Side chain changes in a minibinder against a CdiI immunity protein

The target is a CdiI immunity protein domain-containing protein from Burkholderiaceae, and the sequence used here may be just one domain of it.

Target sequence: MNSSERYPEMDRMFGIYFGQDFDLFGETVPEIVACYKKGSPYRYQELIQEMNSFRGEHPDDLDSAFEKDYGRDFDPKLWGYTTASFFDELKRLLSE

The binder is a 63-residue minibinder with this starting sequence: MTKEEIKKIIRKTIPEELVDAFKTIDYTGHAMGGKVSSKEYDDALKSTASAYRKKLDEVLAAV

Here is the predicted structure of the unmutated complex.
Amino acid sequence: MNSSERYPEMDRMFGIYFGQDFDLFGETVPEIVACYKKGSPYRYQELIQEMNSFRGEHPDDLDSAFEKDYGRDFDPKLWGYTTASFFDELKRLLSE
Amino acid sequence: MTKEEIKKIIRKTIPEELVDAFKTIDYTGHAMGGKVSSKEYDDALKSTASAYRKKLDEVLAAV
Repeated sequence: MNSSERYPEMDRMFGIYFGQDFDLFGETVPEIVACYKKGSPYRYQELIQEMNSFRGEHPDDLDSAFEKDYGRDFDPKLWGYTTASFFDELKRLLSE
Repeated sequence: MTKEEIKKIIRKTIPEELVDAFKTIDYTGHAMGGKVSSKEYDDALKSTASAYRKKLDEVLAAV
């Protein structure tokens, strides 16, 4: 599996910004994403492309594939989202 | 000013400094093109976050 080489911005978003120290960046998803945009001004467009590619590679297994690659650090269900709805929310916030 | 008011300011200020540091790291990676590996970049971000977590904890304990 080559996910960290293929999806580096997903690694950063889900492993760092939403990782064990997420509360440094905020209490809510919009607050944490705002920090990502400010801290990654040259890369956040790449995150959108990565999420689209990841979802396209896993049309029938998105939840299990996401859990396998990122579930050690981050679980969207604890934030009130499915994987798909979380990707949709991130894309919305990144486009503001 | 109360201890709680001071802690609130610290909890706002230190994360703002962290995000500024992340922005600097991102600018450096962008300017270098492909010369910094993804792992090196991630290690820099994680190391920085750990340092600011420690700084936050130490400053709050001193209040």

The site on the target spans helices and loops. It includes the nonpolar and aromatic residues I16, Y17, L24, F25 and C35, the acids D21 and D23, the basic residue R12, and a loop running from S40 through P41 and Y42 to R43. The binder faces it with two helices.

All structures and binding effects described here come from computation, not from measurement. Each mutant carries one change and is compared with the template, meaning the best design so far, which at first is the starting sequence.

What does R53N do in the binder's second helix? It scores far below the template. Binder R53 forms salt bridges with target D21 and D23 and lies against target L24, while the asparagine mutant cannot be placed on the target with confidence. A short, neutral amide probably lacks both the reach and the charge to serve those acids. R53 stays.

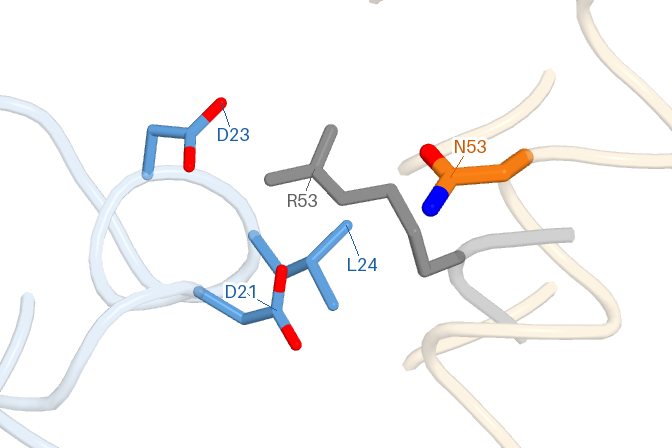
R53N is laid onto the template's pose, with the old side chain in gray, the new one in orange, and target D21, D23 and L24 in blue. Here and below, any dashes link polar atoms that lie close in one sampled model; the text goes by what most predictions agree on, which may be fewer bonds.

How does V19Y fare in the first helix? This change is computed to be strongly unfavorable. The valine nestles against target F25, C35 and K38. With tyrosine there is no reliable model of the complex, so new contacts cannot be read, but a large ring may simply not fit the space that valine fills.

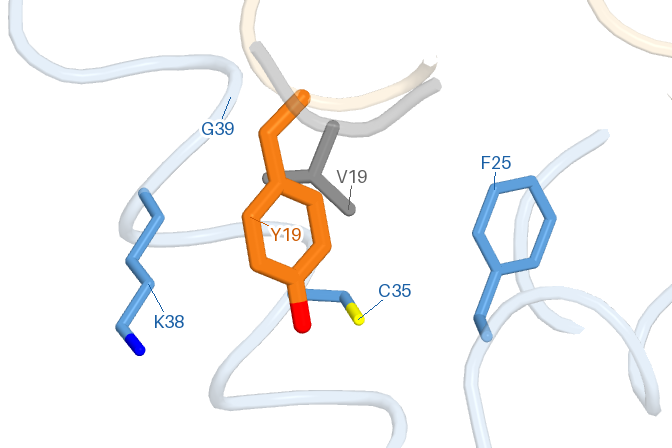
V19Y is shown with target F25, C35, K38 and G39.

What about a ring at binder position 53, with R53Y? The mutant scores below the template, and its placement on the target is uncertain. Tyrosine could in principle cover target L24 as the arginine does, but it brings no positive charge to target D21 and D23. As with asparagine, the missing charge is a likely cause.

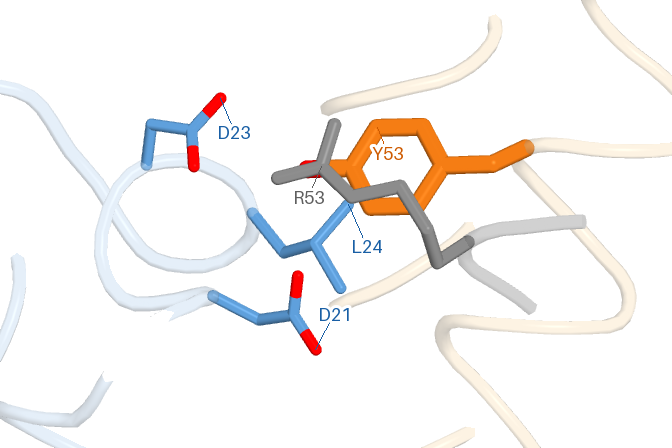
R53Y is overlaid on the template's pose beside target D21, D23 and L24.

Where does Y41V, in the second helix, leave the design? It scores about level with the template. The tyrosine rests on target R12 and R43 and hydrogen-bonds to the latter, whereas valine only grazes R12. Binder D26 gains a salt bridge to target R12 but loses its contact with target P41 and its hydrogen bond to the target Y42 backbone. These and other shifts may offset each other. The template keeps Y41.

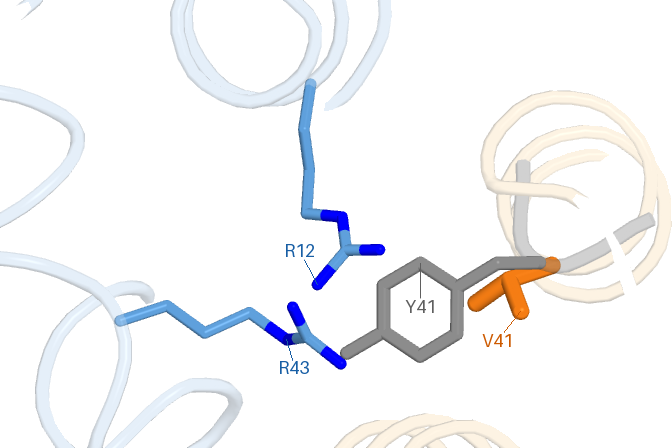
Y41V appears next to target R12 and R43.

What follows from K23Y in the first helix? The change is computed to be roughly neutral and is not kept. Tyrosine leans on target P41 just as lysine does, although binder D26 loses touch with that proline. The contact seems to need only some nonpolar surface, which either a lysine stem or a ring can supply.

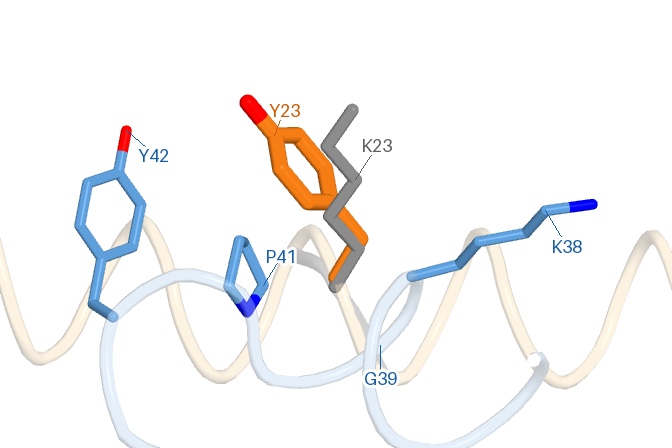
K23Y is drawn with target K38, G39, P41 and Y42.

How does K46R, in the second helix, compare? It scores much the same as the template, so K46 remains. Lysine and arginine both lie against target I16. Each has a long hydrocarbon stem ending in a positive charge, and the site apparently makes little distinction between them.

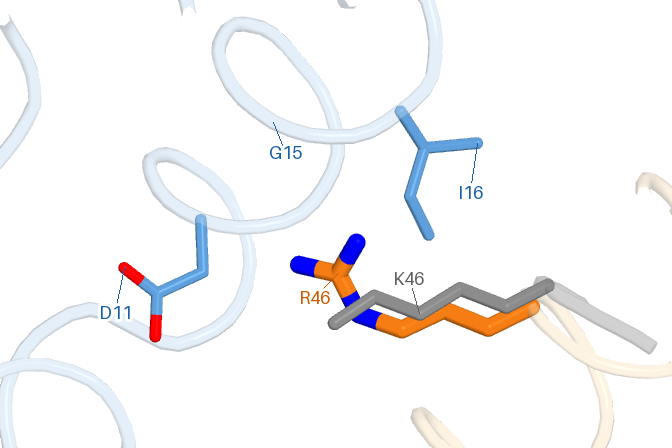
K46R is seen alongside target D11, G15 and I16.

What happens with Y27E in the first helix? This mutant scores above the template. The old and new side chains both rest on target Y42, so the contacts do not explain the gain. One possibility is that a negative charge suits this end of the site, which carries target R12 and R43. Y27E is carried forward in the new template.

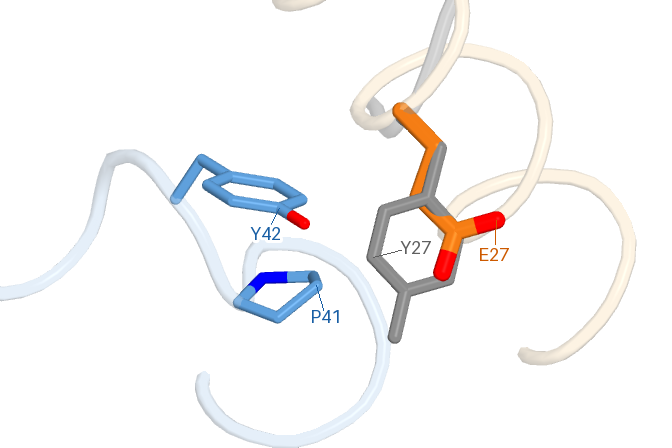
Y27E is shown near target P41 and Y42.

What is the effect of L18S, also in the first helix? It is computed to be highly unfavorable. The leucine sits against target L24 and F25, and with serine in its place no dependable bound arrangement emerges. A small polar side chain would leave that greasy patch poorly covered, which is the likely cost. L18 is retained.

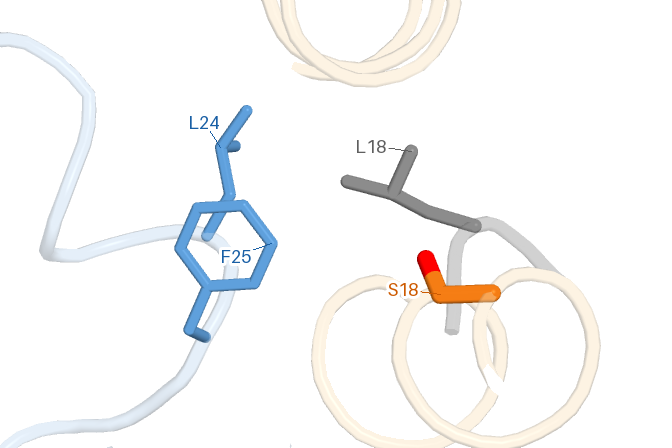
L18S is pictured with target L24 and F25.

And F22Q, one turn along the same helix? The mutant scores far below the template. Phenylalanine fits among target I16, Y17, F25 and G39. Glutamine still touches G39 and makes a hydrogen bond to Y17, but gives up the rest of that packing. Binder L18 also parts from target L24, and binder V19 from target F25. The new hydrogen bond appears to be poor compensation for a loosened hydrophobic cluster.

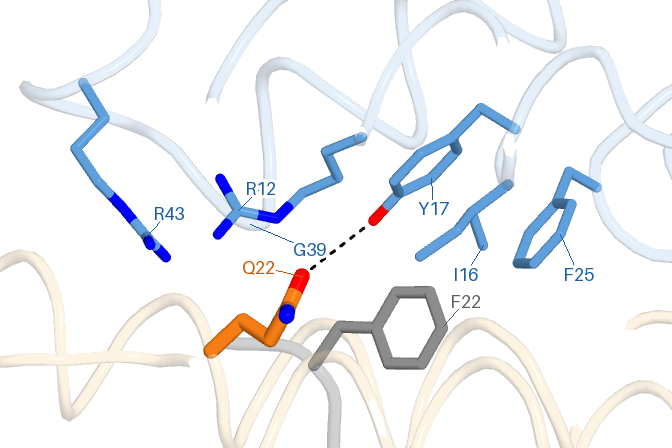
F22Q is shown among target R12, I16, Y17, F25, G39 and R43.

How does the second helix take S38D? The change is computed to be favorable. In the current template, the serine hydrogen-bonds to the backbone of target S4. Aspartate instead meets target P8 and engages target R12 through a salt bridge and a backbone hydrogen bond. Binder D42 also settles against target R12, and binder D26 against target Y42. Pairing an acid with the arginine plausibly drives the gain, and D38 joins E27 in the template.

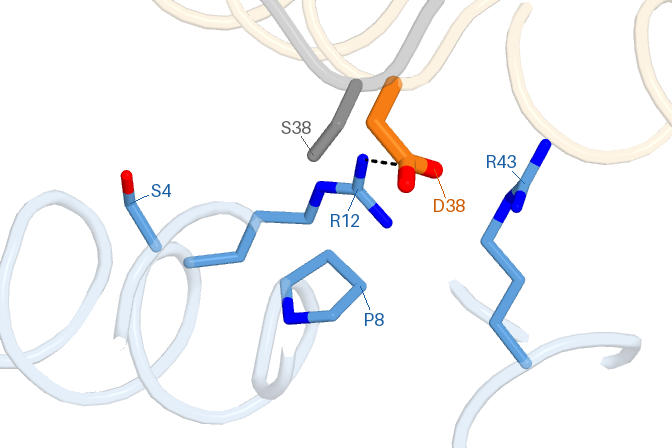
S38D appears with target S4, P8, R12 and R43.

What comes of V19H in the first helix? It scores far below the template. Of the valine's partners, target F25, C35 and K38, histidine keeps only C35, and a backbone hydrogen bond between binder K23 and target G39 disappears. Taken with the tyrosine mutant, this suggests that position 19 has room for a compact nonpolar group and that a ring disturbs the helix's fit.

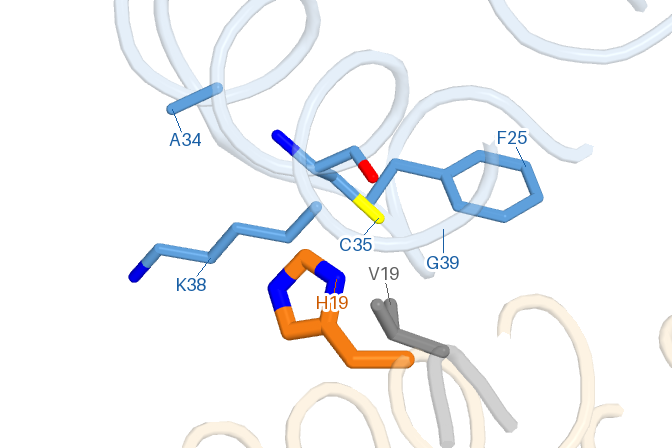
V19H is drawn beside target F25, A34, C35, K38 and G39.

What does the computation make of D42A in the second helix? It finds the change unfavorable. The aspartate lies against target R12 and forms a salt bridge with it, though it is also near the like charge of target D11. Alanine hardly reaches R12, and binder D38 loses its own salt bridge to that arginine. Losing these polar links seems to outweigh any relief from repulsion, and D42 stays.

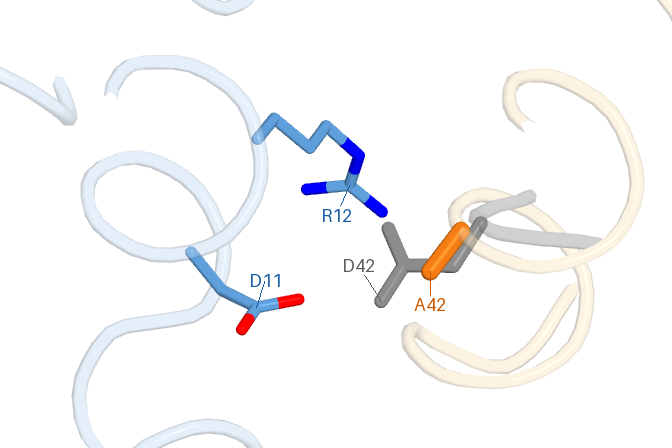
D42A is shown with target D11 and R12.

What if the charge at binder position 27 is reversed, with E27R? The mutant scores below the template. Arginine touches target Y42 just as glutamate does, so again the contacts offer no explanation. Still, glutamate ranks ahead of both tyrosine and arginine here, which fits a longer-range preference for negative charge.

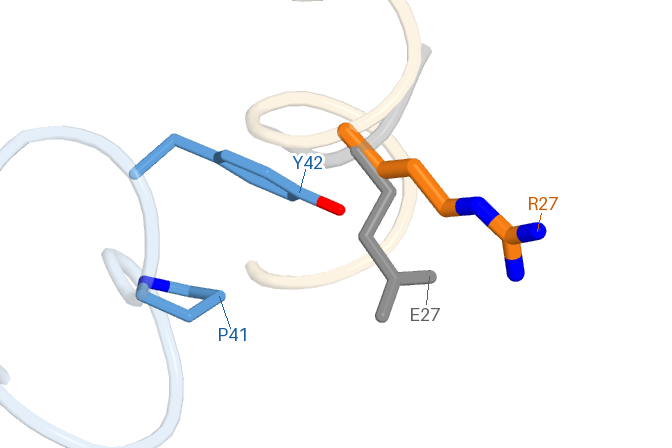
E27R is seen next to target P41 and Y42.

How does D38W turn out in the second helix? It is computed to be very unfavorable. Tryptophan lies against target S4 and E5, giving up the aspartate's contacts with target P8 and R12. Binder D42 loses its packing and salt bridge with R12 as well. The bulky ring finds some surface to cover, but this apparently cannot replace the charge pairing around the arginine.

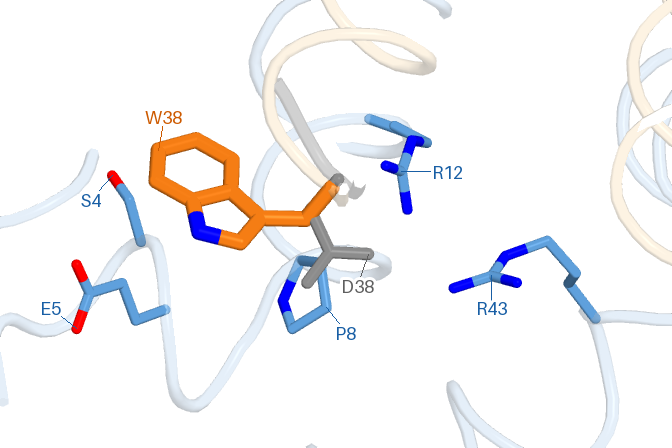
D38W is pictured among target S4, E5, P8, R12 and R43.

And D38E at the same position? This one scores above the template. Glutamate preserves the contact with target P8, along with the backbone hydrogen bond and salt bridge to target R12, and adds a salt bridge to target R43. Binder D42 no longer packs against R12 but remains paired with its charge. The extra methylene probably lets the acid reach both arginines. E38 replaces D38 in the template.

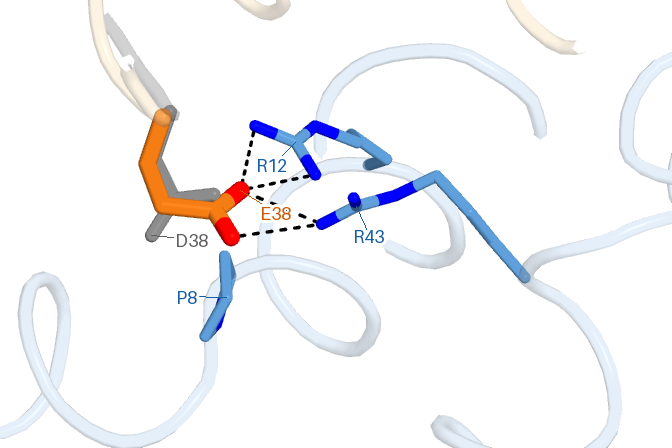
D38E is shown with target P8, R12 and R43.

Where does E38P stand? It scores far below the template. Proline only brushes target S4, P8 and R12, and the glutamate's salt bridges and backbone hydrogen bond are gone. Binder D26 picks up a salt bridge to target R43, evidently without making up the difference. Loss of the acid is the simplest reading, though proline may also constrain the backbone awkwardly. E38 stays.

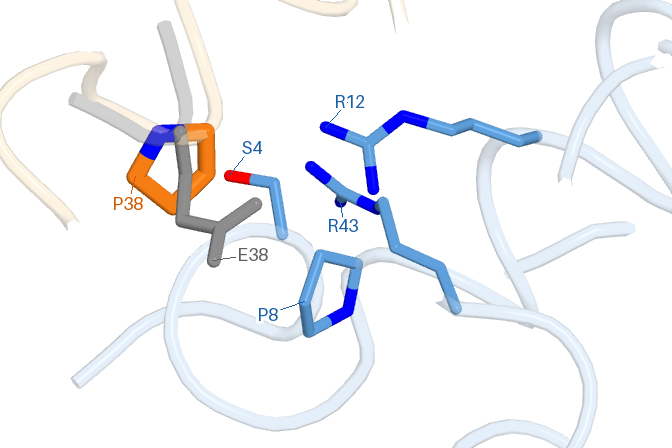
E38P appears beside target S4, P8, R12 and R43.

What does P15V do in the first helix? Its computed effect is about neutral, and it is not adopted. The proline rests on target L24, while valine makes only glancing contact with target L24 and C35, and binder V19 slips away from target F25. Exchanging one small nonpolar residue for another seems to matter little at this end of the interface.

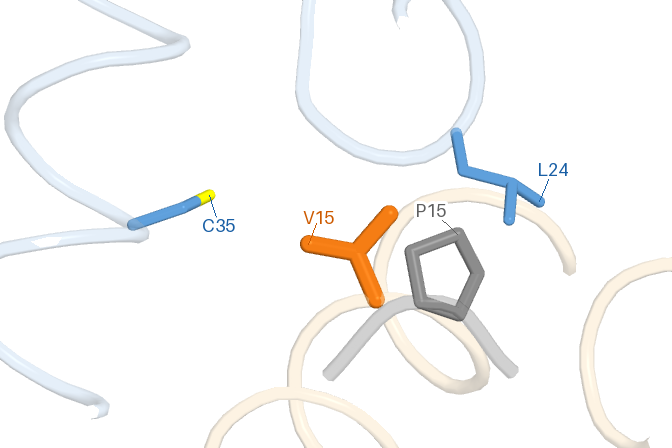
P15V is drawn with target L24 and C35.

What about P15R at that position? The change is computed to be favorable. Where proline touches only target L24, arginine stretches along target L24, F25 and C35 and hydrogen-bonds to the backbone of target D23, L24 and F25. Binder L56 gains contact with target L24, while binder V19 again loses target F25. Since valine brings no gain, the benefit probably comes from arginine's reach and its hydrogen bond donors, which suit backbone carbonyls, more than from removing proline. R15 enters the template.

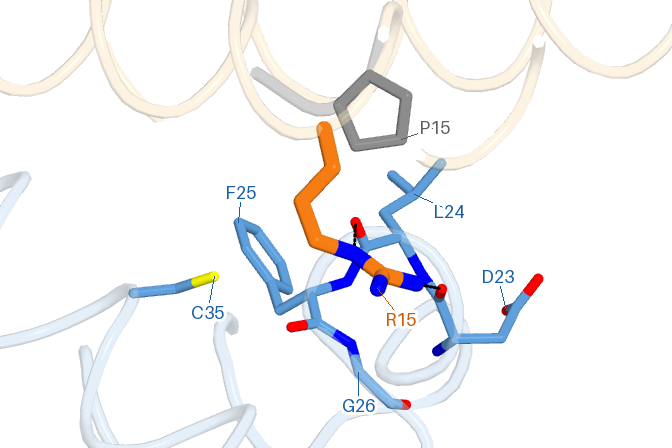
P15R is shown alongside target D23, L24, F25, G26 and C35.

How does D42S fare in the second helix? It scores about even with the template, which keeps D42. Serine trades the salt bridge to target R12 for a hydrogen bond and removes the like charge near target D11. Elsewhere, binder D26 gains a salt bridge to target R43, binder E38 comes close to the acidic target E9, and binder L56 leaves target L24. Set beside the alanine mutant, this suggests that a polar link to R12 matters more here than a full charge.

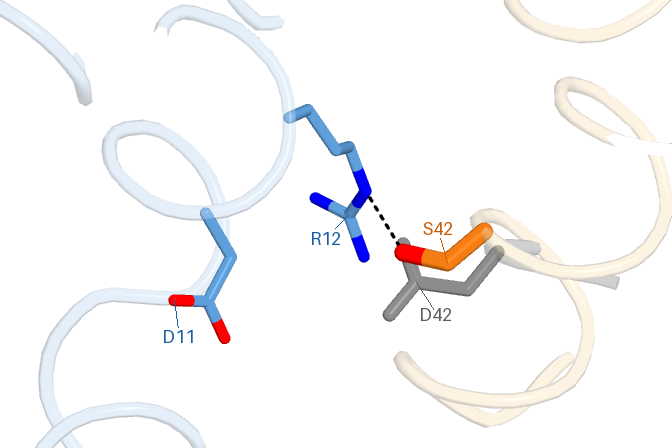
D42S is seen with target D11 and R12.

Which design is best overall? It is the template carrying P15R, Y27E and S38E relative to the starting sequence. It scores far above the start, and its interface is predicted with confidence.

Final sequence: MTKEEIKKIIRKTIREELVDAFKTIDETGHAMGGKVSEKEYDDALKSTASAYRKKLDEVLAAV

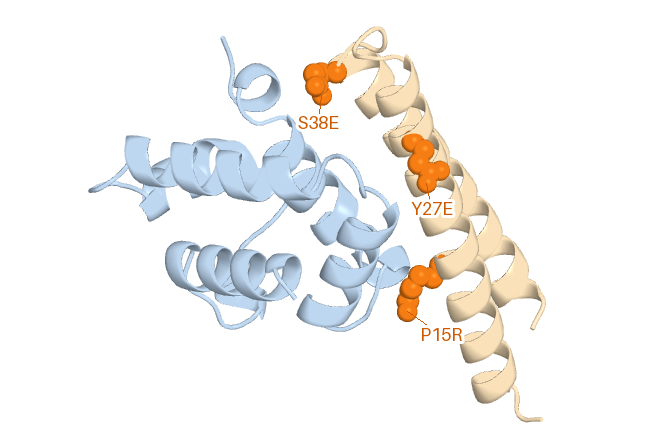
The whole final complex is shown with the target in pale blue, the binder in pale orange, and the side chains from P15R, Y27E and S38E as orange spheres.

What does this target want from a binder? The predictions favor a hydrophobic center, with binder L18 on target L24 and F25, a compact V19 against target C35 and K38, and the F22 ring among target I16, Y17 and F25. At one end they favor arginines, with binder R53 pairing with target D21 and D23, and binder R15 reaching the target backbone from D23 to F25. At the other end they favor acids: glutamate at binder position 38, long enough to meet target R12 and R43, and glutamate at binder position 27, beside target Y42. Binder position 42 does best with a polar partner for target R12, either aspartate or serine.

Binder positions 23, 41 and 46 tolerate the one replacement tried at each. Elsewhere in the binder, the predictions argue against polar residues at 18 or 22, rings at 19, losing the positive charge at 53, arginine at 27, tryptophan or proline at 38, and alanine at 42.